Student: The target is dynein light chain from Papaver nudicaule: MNISATGTTATKATKIRRMPSLEEAMKLATLADDLNVTVRSASMHVAMQQKAFLIARNLLAVDKSNKIVKPTPTQIALAIKKEFDASYGPAWHCIVGKSFGSFVTHSPGGFLYFSIDNLSLLLFKTEVQPVIQ

The starting antibody Fv is: VH: EVQLVQSGAEVKKPGESLKISCQAFGYSSGFNVIEWIRQMPGQGLEWIGLIVIFYSLSNYNENFKGQATLSADKSSSTAYLQWSSLKASDTAMYFCARVTRRLIRGKIQSYWGQGTMVTVSS VL: DVVMTQTPLSLPVTPGEPASISCTSGQSLVDSNGNTWLHWYLQKPGQSPKLLIYKVSNRQSGVPDRFSGSGSGTDFTLKISRVEAEDVGVYFCSQLSLLPQTFGQGTKLEIK

Here is the predicted structure of the unmutated complex.
Amino acid sequence: MNISATGTTATKATKIRRMPSLEEAMKLATLADDLNVTVRSASMHVAMQQKAFLIARNLLAVDKSNKIVKPTPTQIALAIKKEFDASYGPAWHCIVGKSFGSFVTHSPGGFLYFSIDNLSLLLFKTEVQPVIQ
Amino acid sequence: EVQLVQSGAEVKKPGESLKISCQAFGYSSGFNVIEWIRQMPGQGLEWIGLIVIFYSLSNYNENFKGQATLSADKSSSTAYLQWSSLKASDTAMYFCARVTRRLIRGKIQSYWGQGTMVTVSS
Amino acid sequence: DVVMTQTPLSLPVTPGEPASISCTSGQSLVDSNGNTWLHWYLQKPGQSPKLLIYKVSNRQSGVPDRFSGSGSGTDFTLKISRVEAEDVGVYFCSQLSLLPQTFGQGTKLEIK
């Protein structure tokens, strides 16, 4: 069983976890299906999940449009991490690969584990300060 | 390529409850929504409802609200249909299905389990 | 709920002859994006339903070209240009444009 840290954050900080309406959930599931995405685990607002799915699909579509060269898992991870830092503030982390084990601690609302095609993606936020020097 | 495999046939008495399973194999896309449909002997198809698996959020046919409960276990890629207080009129073949409501890579995915026959007799 | 009405409910056909099945919805199945999520299924004895036609007129992969679908709005038709013995079964129309999903009563196609 892969247990996220979501329950831990709920006991430490007073943050109201907002469950989506059925309409929001169906829209997310429909988009996931359209993009060949499977959500494995999430503690993240629906709009942010949609953004992650679209970024991932767009990066993979570059392979399909004109080029044989595919982005590497590291290039995908960097692109998603940078976009999430810009859109939602640091510090986001992203791991991309065909198969990996993981266990992470994350900020409330900052966790998404999903697959697209045969790739798995782990995207999560922590509360870190930059290393000075 | 996706295969939905359902639990075996059941014989029940009126008033008993039911829990049947639907496990997905060969999964290459979207185990995000599972639907349930039943078919009474010699009759047509009735949509029971669907579950958005990650959120455990369900939408039910109004006719079955309060009787049917949908749930899922993501770790085993298994969806469940529970039915409370069975009546003889609940005798039916119960199917799980994944029918996409949009094209995925230009195709509609339509996968159905083999069905679970449930017989309710007094 | 959207009522889906099929006619006929029983359709005996001589092999090699055409067959036609009508499906009428109680309200328009055209969604806000202009899509019509009307599907046709064939259920052979002892089997689960198999998708034949999706979105009114599109054949699913592996379905012979003798099957065709047409229609718009509330009125839809499935046609089989030359019925074969393997076509025996119950045909259902289904709409997914509105929740709950609803089905026609079924049309039992039989060989005379």

Tutor: All structures and binding changes here come from computational prediction, not measurement.

Student: Numbering each chain sequentially, with H: for heavy and L: for light, what does H:Val52Ile + H:Leu57Phe do?

Tutor: It is predicted to impair binding. In the starting design, these CDR-H2 residues lie against target Ala25 and Met26, and Pro20 and Leu22, respectively. With both enlarged, no reliable pose emerges. Crowding is plausible, but neither mutation can be singled out.

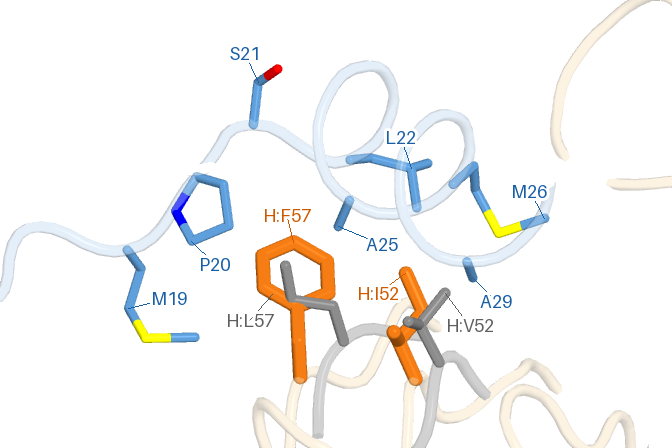
H:Val52Ile + H:Leu57Phe near target Pro20, Leu22, Ala25 and Met26, with old side chains gray, new ones orange and target residues blue. These views use one predicted model apiece and draw its polar contacts as dashes; a bond that most other predictions lack is treated as absent in the text.

Student: What about H:Asn59Tyr?

Tutor: Computed binding stays about level. The ring rests on target Leu22, as asparagine did, while H:Gly30 and H:Asn32 lose hydrogen bonds to target Thr38 and Val39. The starting sequence remains the working design.

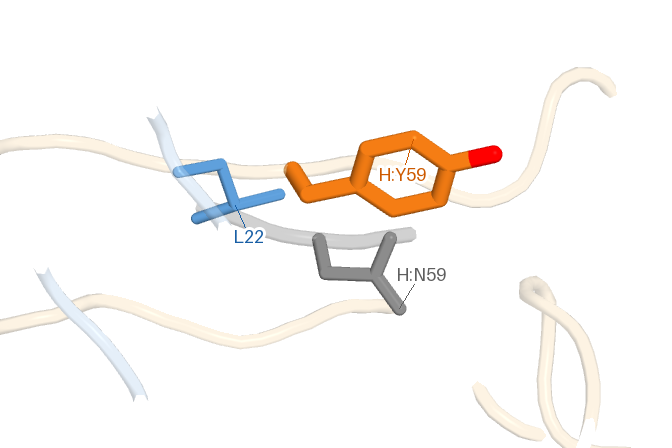
H:Asn59Tyr beside target Leu22.

Student: And H:Tyr55His?

Tutor: It underperforms in silico. The CDR-H2 tyrosine covers target Met19, Pro20, Ala25 and Leu28 and hydrogen-bonds to Gln49. Histidine may suit that mostly nonpolar patch poorly, but its pose is too uncertain to say.

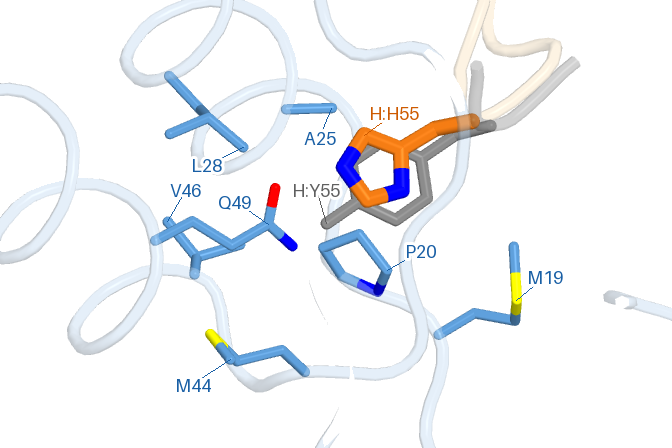
H:Tyr55His with target Met19, Pro20, Ala25, Leu28 and Gln49.

Student: How does H:Ile104Leu + L:Gln101Tyr fare?

Tutor: It is predicted to boost binding greatly and becomes the working design. In CDR-H3, H:Ile104 lay against target Asp33, whereas leucine only grazes Leu35. In CDR-L3, tyrosine brushes target Met26, where glutamine had no consistent contact. H:Arg102 also leaves target Thr30. These light touches explain neither the size of the gain nor which mutation supplies it.

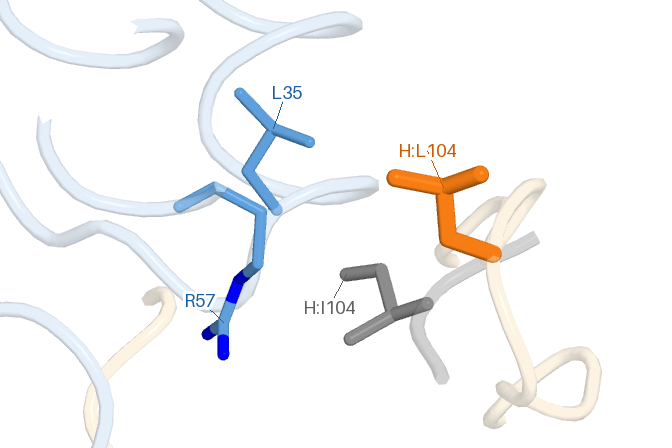
H:Ile104Leu near target Leu35 and Arg57, with the old binder overlaid on the new pose.

Student: What happens with H:Leu57Phe alone?

Tutor: Computed binding goes down sharply. Leucine sat against target Leu22, and phenylalanine leaves no dependable pose. Both candidates carrying this ring lose ground, suggesting that the spot has room only for something smaller.

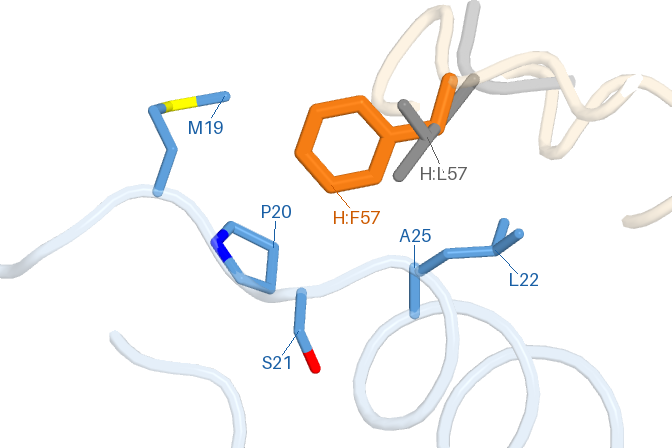
H:Leu57Phe near target Met19, Pro20 and Leu22.

Student: And H:Ser29Ala, in CDR-H1?

Tutor: That is predicted to diminish binding. Serine lightly touches target Asn36, Thr38, Ser115 and Asp117, and alanine keeps only the touch on Thr38. A hydroxyl probably suits these polar surroundings better.

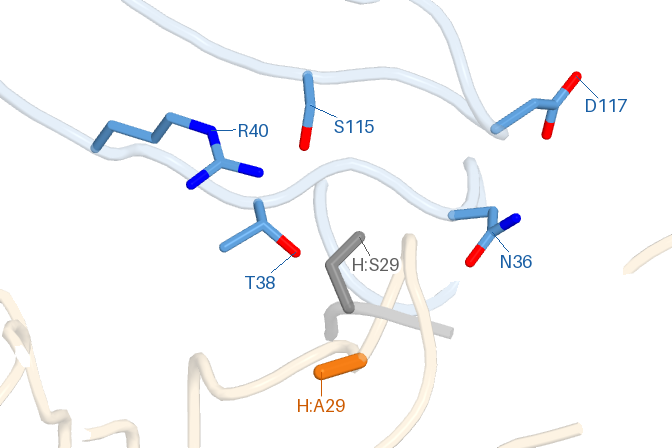
H:Ser29Ala with target Asn36, Thr38, Ser115 and Asp117.

Student: Does H:Tyr27Gln change anything?

Tutor: It performs about the same in silico and is not kept. Tyrosine leans on target Asn118, which glutamine hardly reaches, so that contact seems to contribute little.

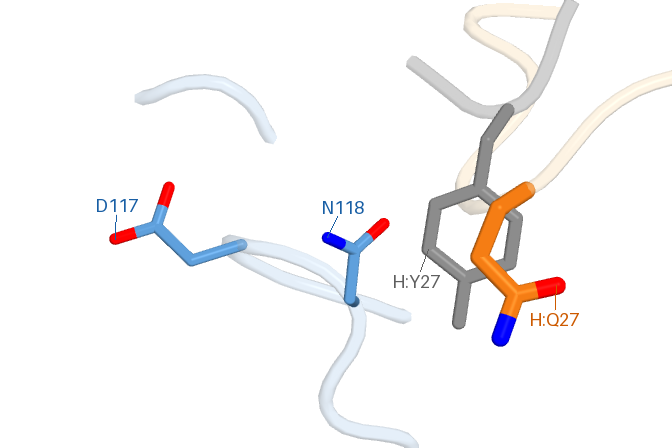
H:Tyr27Gln near target Asp117 and Asn118.

Student: What about H:Tyr55Asp + H:Arg105Lys?

Tutor: The pair is predicted to impair binding severely. H:Tyr55 held its nonpolar patch and its bond to target Gln49, while H:Arg105 had no stable contact in this working design. The candidate has no trustworthy pose. Burying a carboxylate against nonpolar residues could be costly, though the lysine's share is unknown.

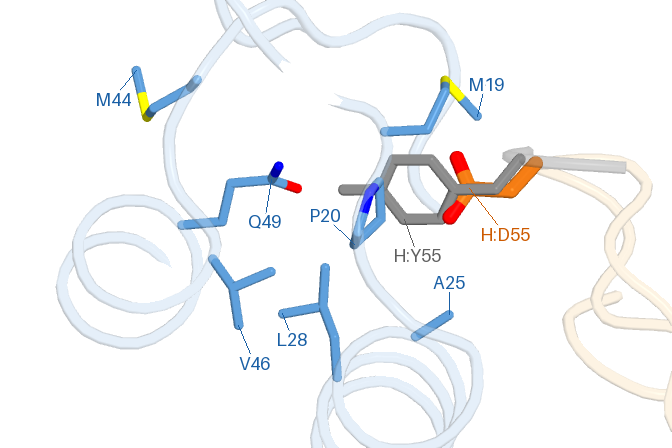
H:Tyr55Asp with target Met19, Pro20, Ala25, Leu28 and Gln49.

Student: How about H:Leu103Pro?

Tutor: Computed binding goes up, and the proline joins the working design. Leucine contacted target Asp34; proline keeps that and adds Thr30, while H:Arg102 gains a hydrogen bond to the backbone of target Asp33. Proline restricts the backbone, so it may hold CDR-H3 in a shape that fits this helix.

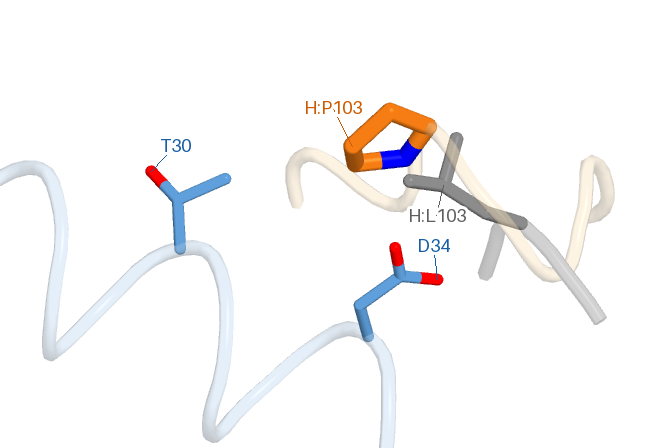
H:Leu103Pro beside target Thr30 and Asp34.

Student: And its neighbor, H:Arg102Phe?

Tutor: This candidate underperforms in silico. Arginine lay along target Asp33 and Asp34, bonding to the Asp33 backbone. Phenylalanine sits on Lys27 and Thr30 instead, and H:Pro103 loses target Thr30. The ring apparently cannot replace a long, positive hydrogen-bond donor beside two acidic residues.

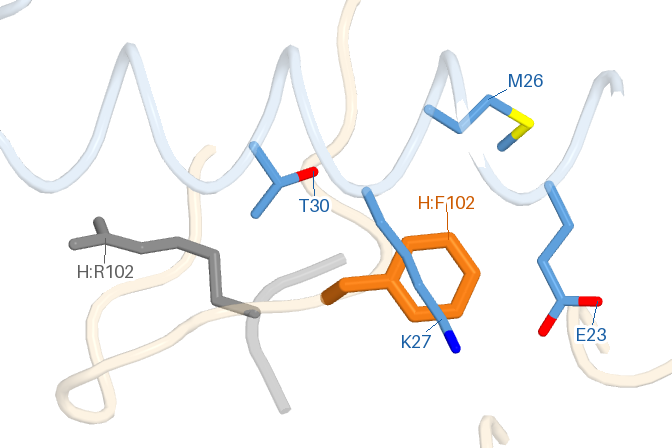
H:Arg102Phe near target Lys27 and Thr30, with the old binder overlaid on the new pose.

Student: What does H:Val33Pro do?

Tutor: It is predicted to diminish binding. Valine in CDR-H1 just reached target Ala29; proline presses on Met26, and H:Leu50 picks up target Leu22. But H:Val52 loses target Ala25, H:Pro103 loses Thr30, and H:Leu104 loses its backbone hydrogen bond to Asp34. This proline seems to unsettle the neighboring loops.

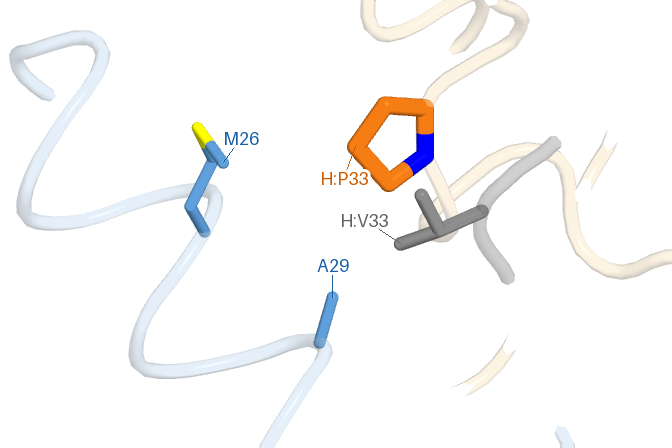
H:Val33Pro with target Met26 and Ala29.

Student: And H:Phe54Tyr?

Tutor: Computed binding is essentially unchanged, so phenylalanine stays. It contacts target Val39, while tyrosine also covers Ser41 and Ala42 and hydrogen-bonds to the Ala42 backbone. The new bond may merely repay the cost of taking a hydroxyl out of water.

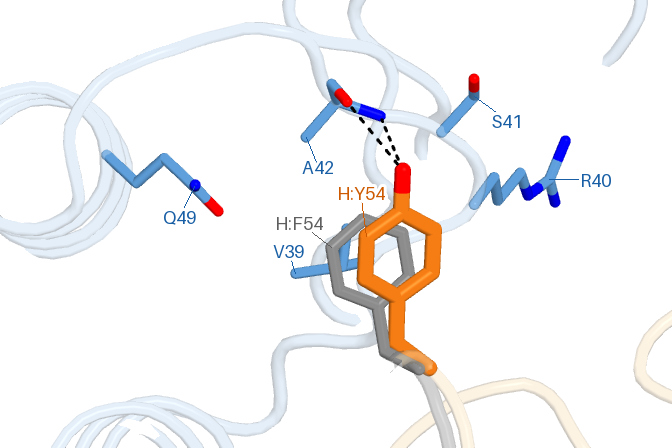
H:Phe54Tyr beside target Val39, Ser41 and Ala42.

Student: How does H:Arg105Asn do?

Tutor: It is predicted to impair binding. Arginine now lies against target Asp34 with a backbone hydrogen bond, despite the like charge of target Arg57 nearby. Asparagine makes no lasting contact, H:Arg102 loses its bond to target Asp33, and H:Pro103 loses Thr30. The loop as a whole appears less well seated.

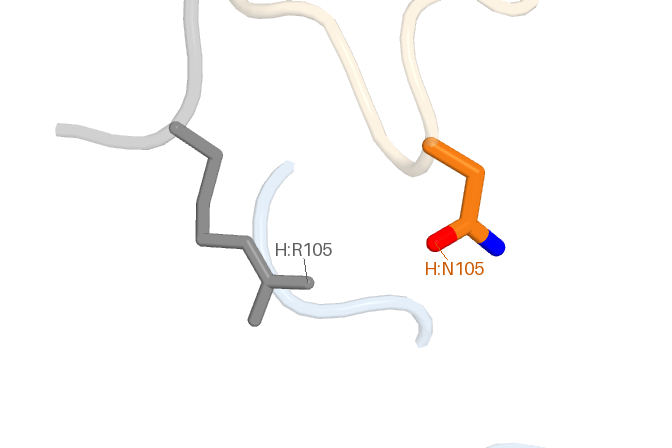
H:Arg105Asn, with the old binder overlaid on the new pose and no target residue close enough to draw.

Student: What about H:Tyr55Ser + H:Arg105Leu?

Tutor: The pair roughly ties in silico and is not carried forward. Serine only skims target Pro20 and Ala25, giving up tyrosine's broad coverage and its bond to Gln49, and leucine loses arginine's hold on target Asp34. The contacts do not explain the tie. It shows that neither original residue is indispensable, so lost contacts alone may not account for the earlier declines at these positions.

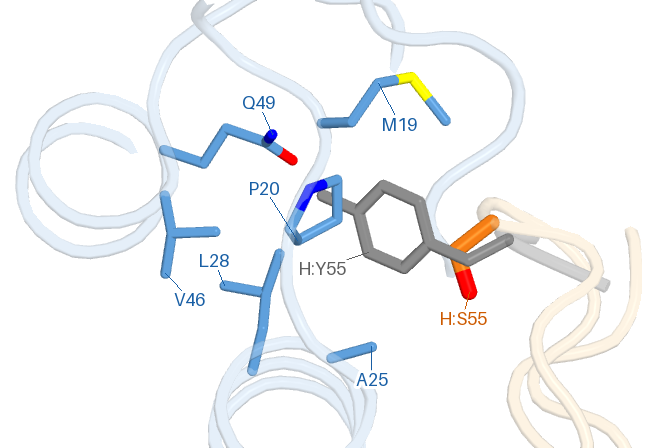
H:Tyr55Ser with target Pro20, Ala25 and Gln49.

Student: And H:Phe31Ile + H:Thr100Ile?

Tutor: Together they are predicted to improve binding, and both enter the working design. In CDR-H1, phenylalanine scarcely met target Thr38, whereas isoleucine nestles against Leu28, Ala29 and Val39, a good nonpolar match. In CDR-H3, H:Ile100 contacts target Asp33 as threonine did. H:Tyr27 also gains packing and a hydrogen bond with that aspartate. The new contacts offer an explanation, but neither mutation is tested alone.

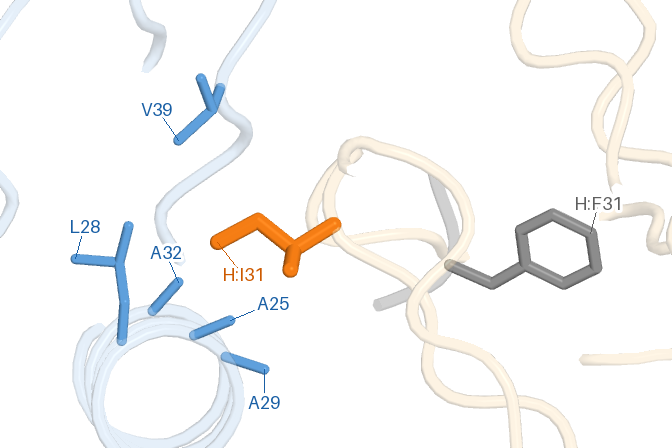
H:Phe31Ile with target Leu28, Ala29 and Val39, with the old binder overlaid on the new pose.

Student: What does H:Arg102Asn do?

Tutor: Computed binding goes down. Asparagine still touches target Asp34 but loses arginine's packing and backbone bond at Asp33, and H:Tyr27 stops packing there too. Polarity alone seems insufficient; as with phenylalanine, arginine's reach and charge are missing.

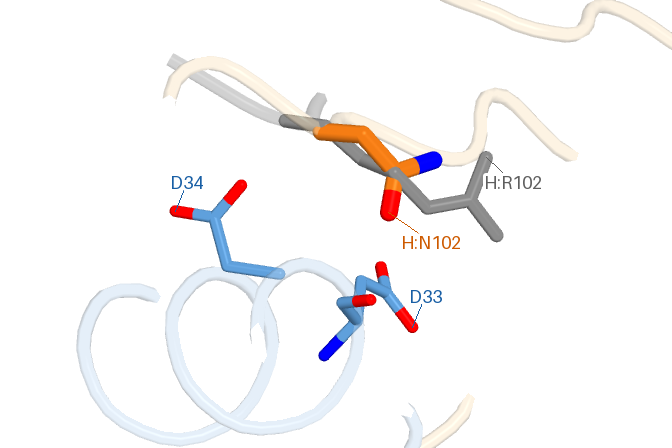
H:Arg102Asn beside target Asp33 and Asp34.

Student: Which design comes out best?

Tutor: The one carrying H:Phe31Ile + H:Thr100Ile + H:Leu103Pro + H:Ile104Leu + L:Gln101Tyr. It has a confidently modelled interface and far outperforms the start in silico. Its sequence is: VH: EVQLVQSGAEVKKPGESLKISCQAFGYSSGINVIEWIRQMPGQGLEWIGLIVIFYSLSNYNENFKGQATLSADKSSSTAYLQWSSLKASDTAMYFCARVIRRPLRGKIQSYWGQGTMVTVSS VL: DVVMTQTPLSLPVTPGEPASISCTSGQSLVDSNGNTWLHWYLQKPGQSPKLLIYKVSNRQSGVPDRFSGSGSGTDFTLKISRVEAEDVGVYFCSQLSLLPYTFGQGTKLEIK

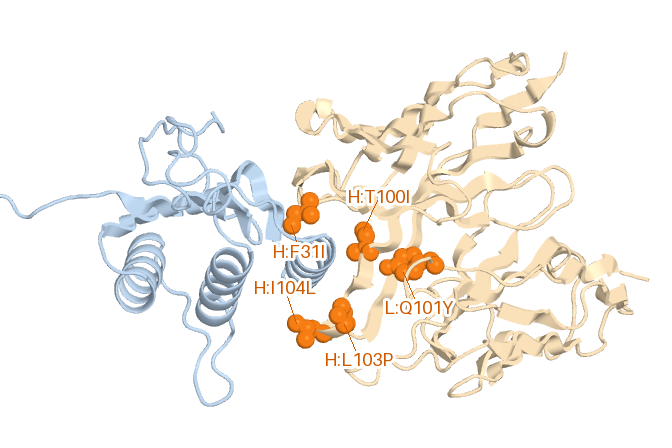
The final complex, with the target pale blue, the binder pale orange and side chains that differ from the start as orange spheres.

Student: So what does this target want from a binder?

Tutor: The predictions favor nonpolar side chains, mostly of modest size, over the target's Met19 to Ala29 stretch: H:Ile31, H:Leu50, H:Val52 and H:Leu57. H:Tyr55 fits there too, though serine is tolerated alongside H:Arg105Leu. Along the target's strand, H:Ser28 and H:Ser29 make backbone hydrogen bonds with Thr38 and Val39, and either phenylalanine or tyrosine serves at H:54.

At target Asp33 and Asp34, they favor positive charge and hydrogen bonding. H:Arg98 forms a salt bridge with Asp33, which H:Tyr27, H:Ile100 and H:Arg102 also contact. H:Pro103 lies on Thr30 and Asp34, and H:Leu104 and H:Arg105 hydrogen-bond to Asp34. L:Tyr101 is worth retaining with H:Leu104, since their predicted gain comes as a pair.

They disfavor phenylalanine at H:57, histidine and probably aspartate at H:55, alanine at H:29, proline at H:33, asparagine at H:105, and replacing H:Arg102 with phenylalanine or asparagine.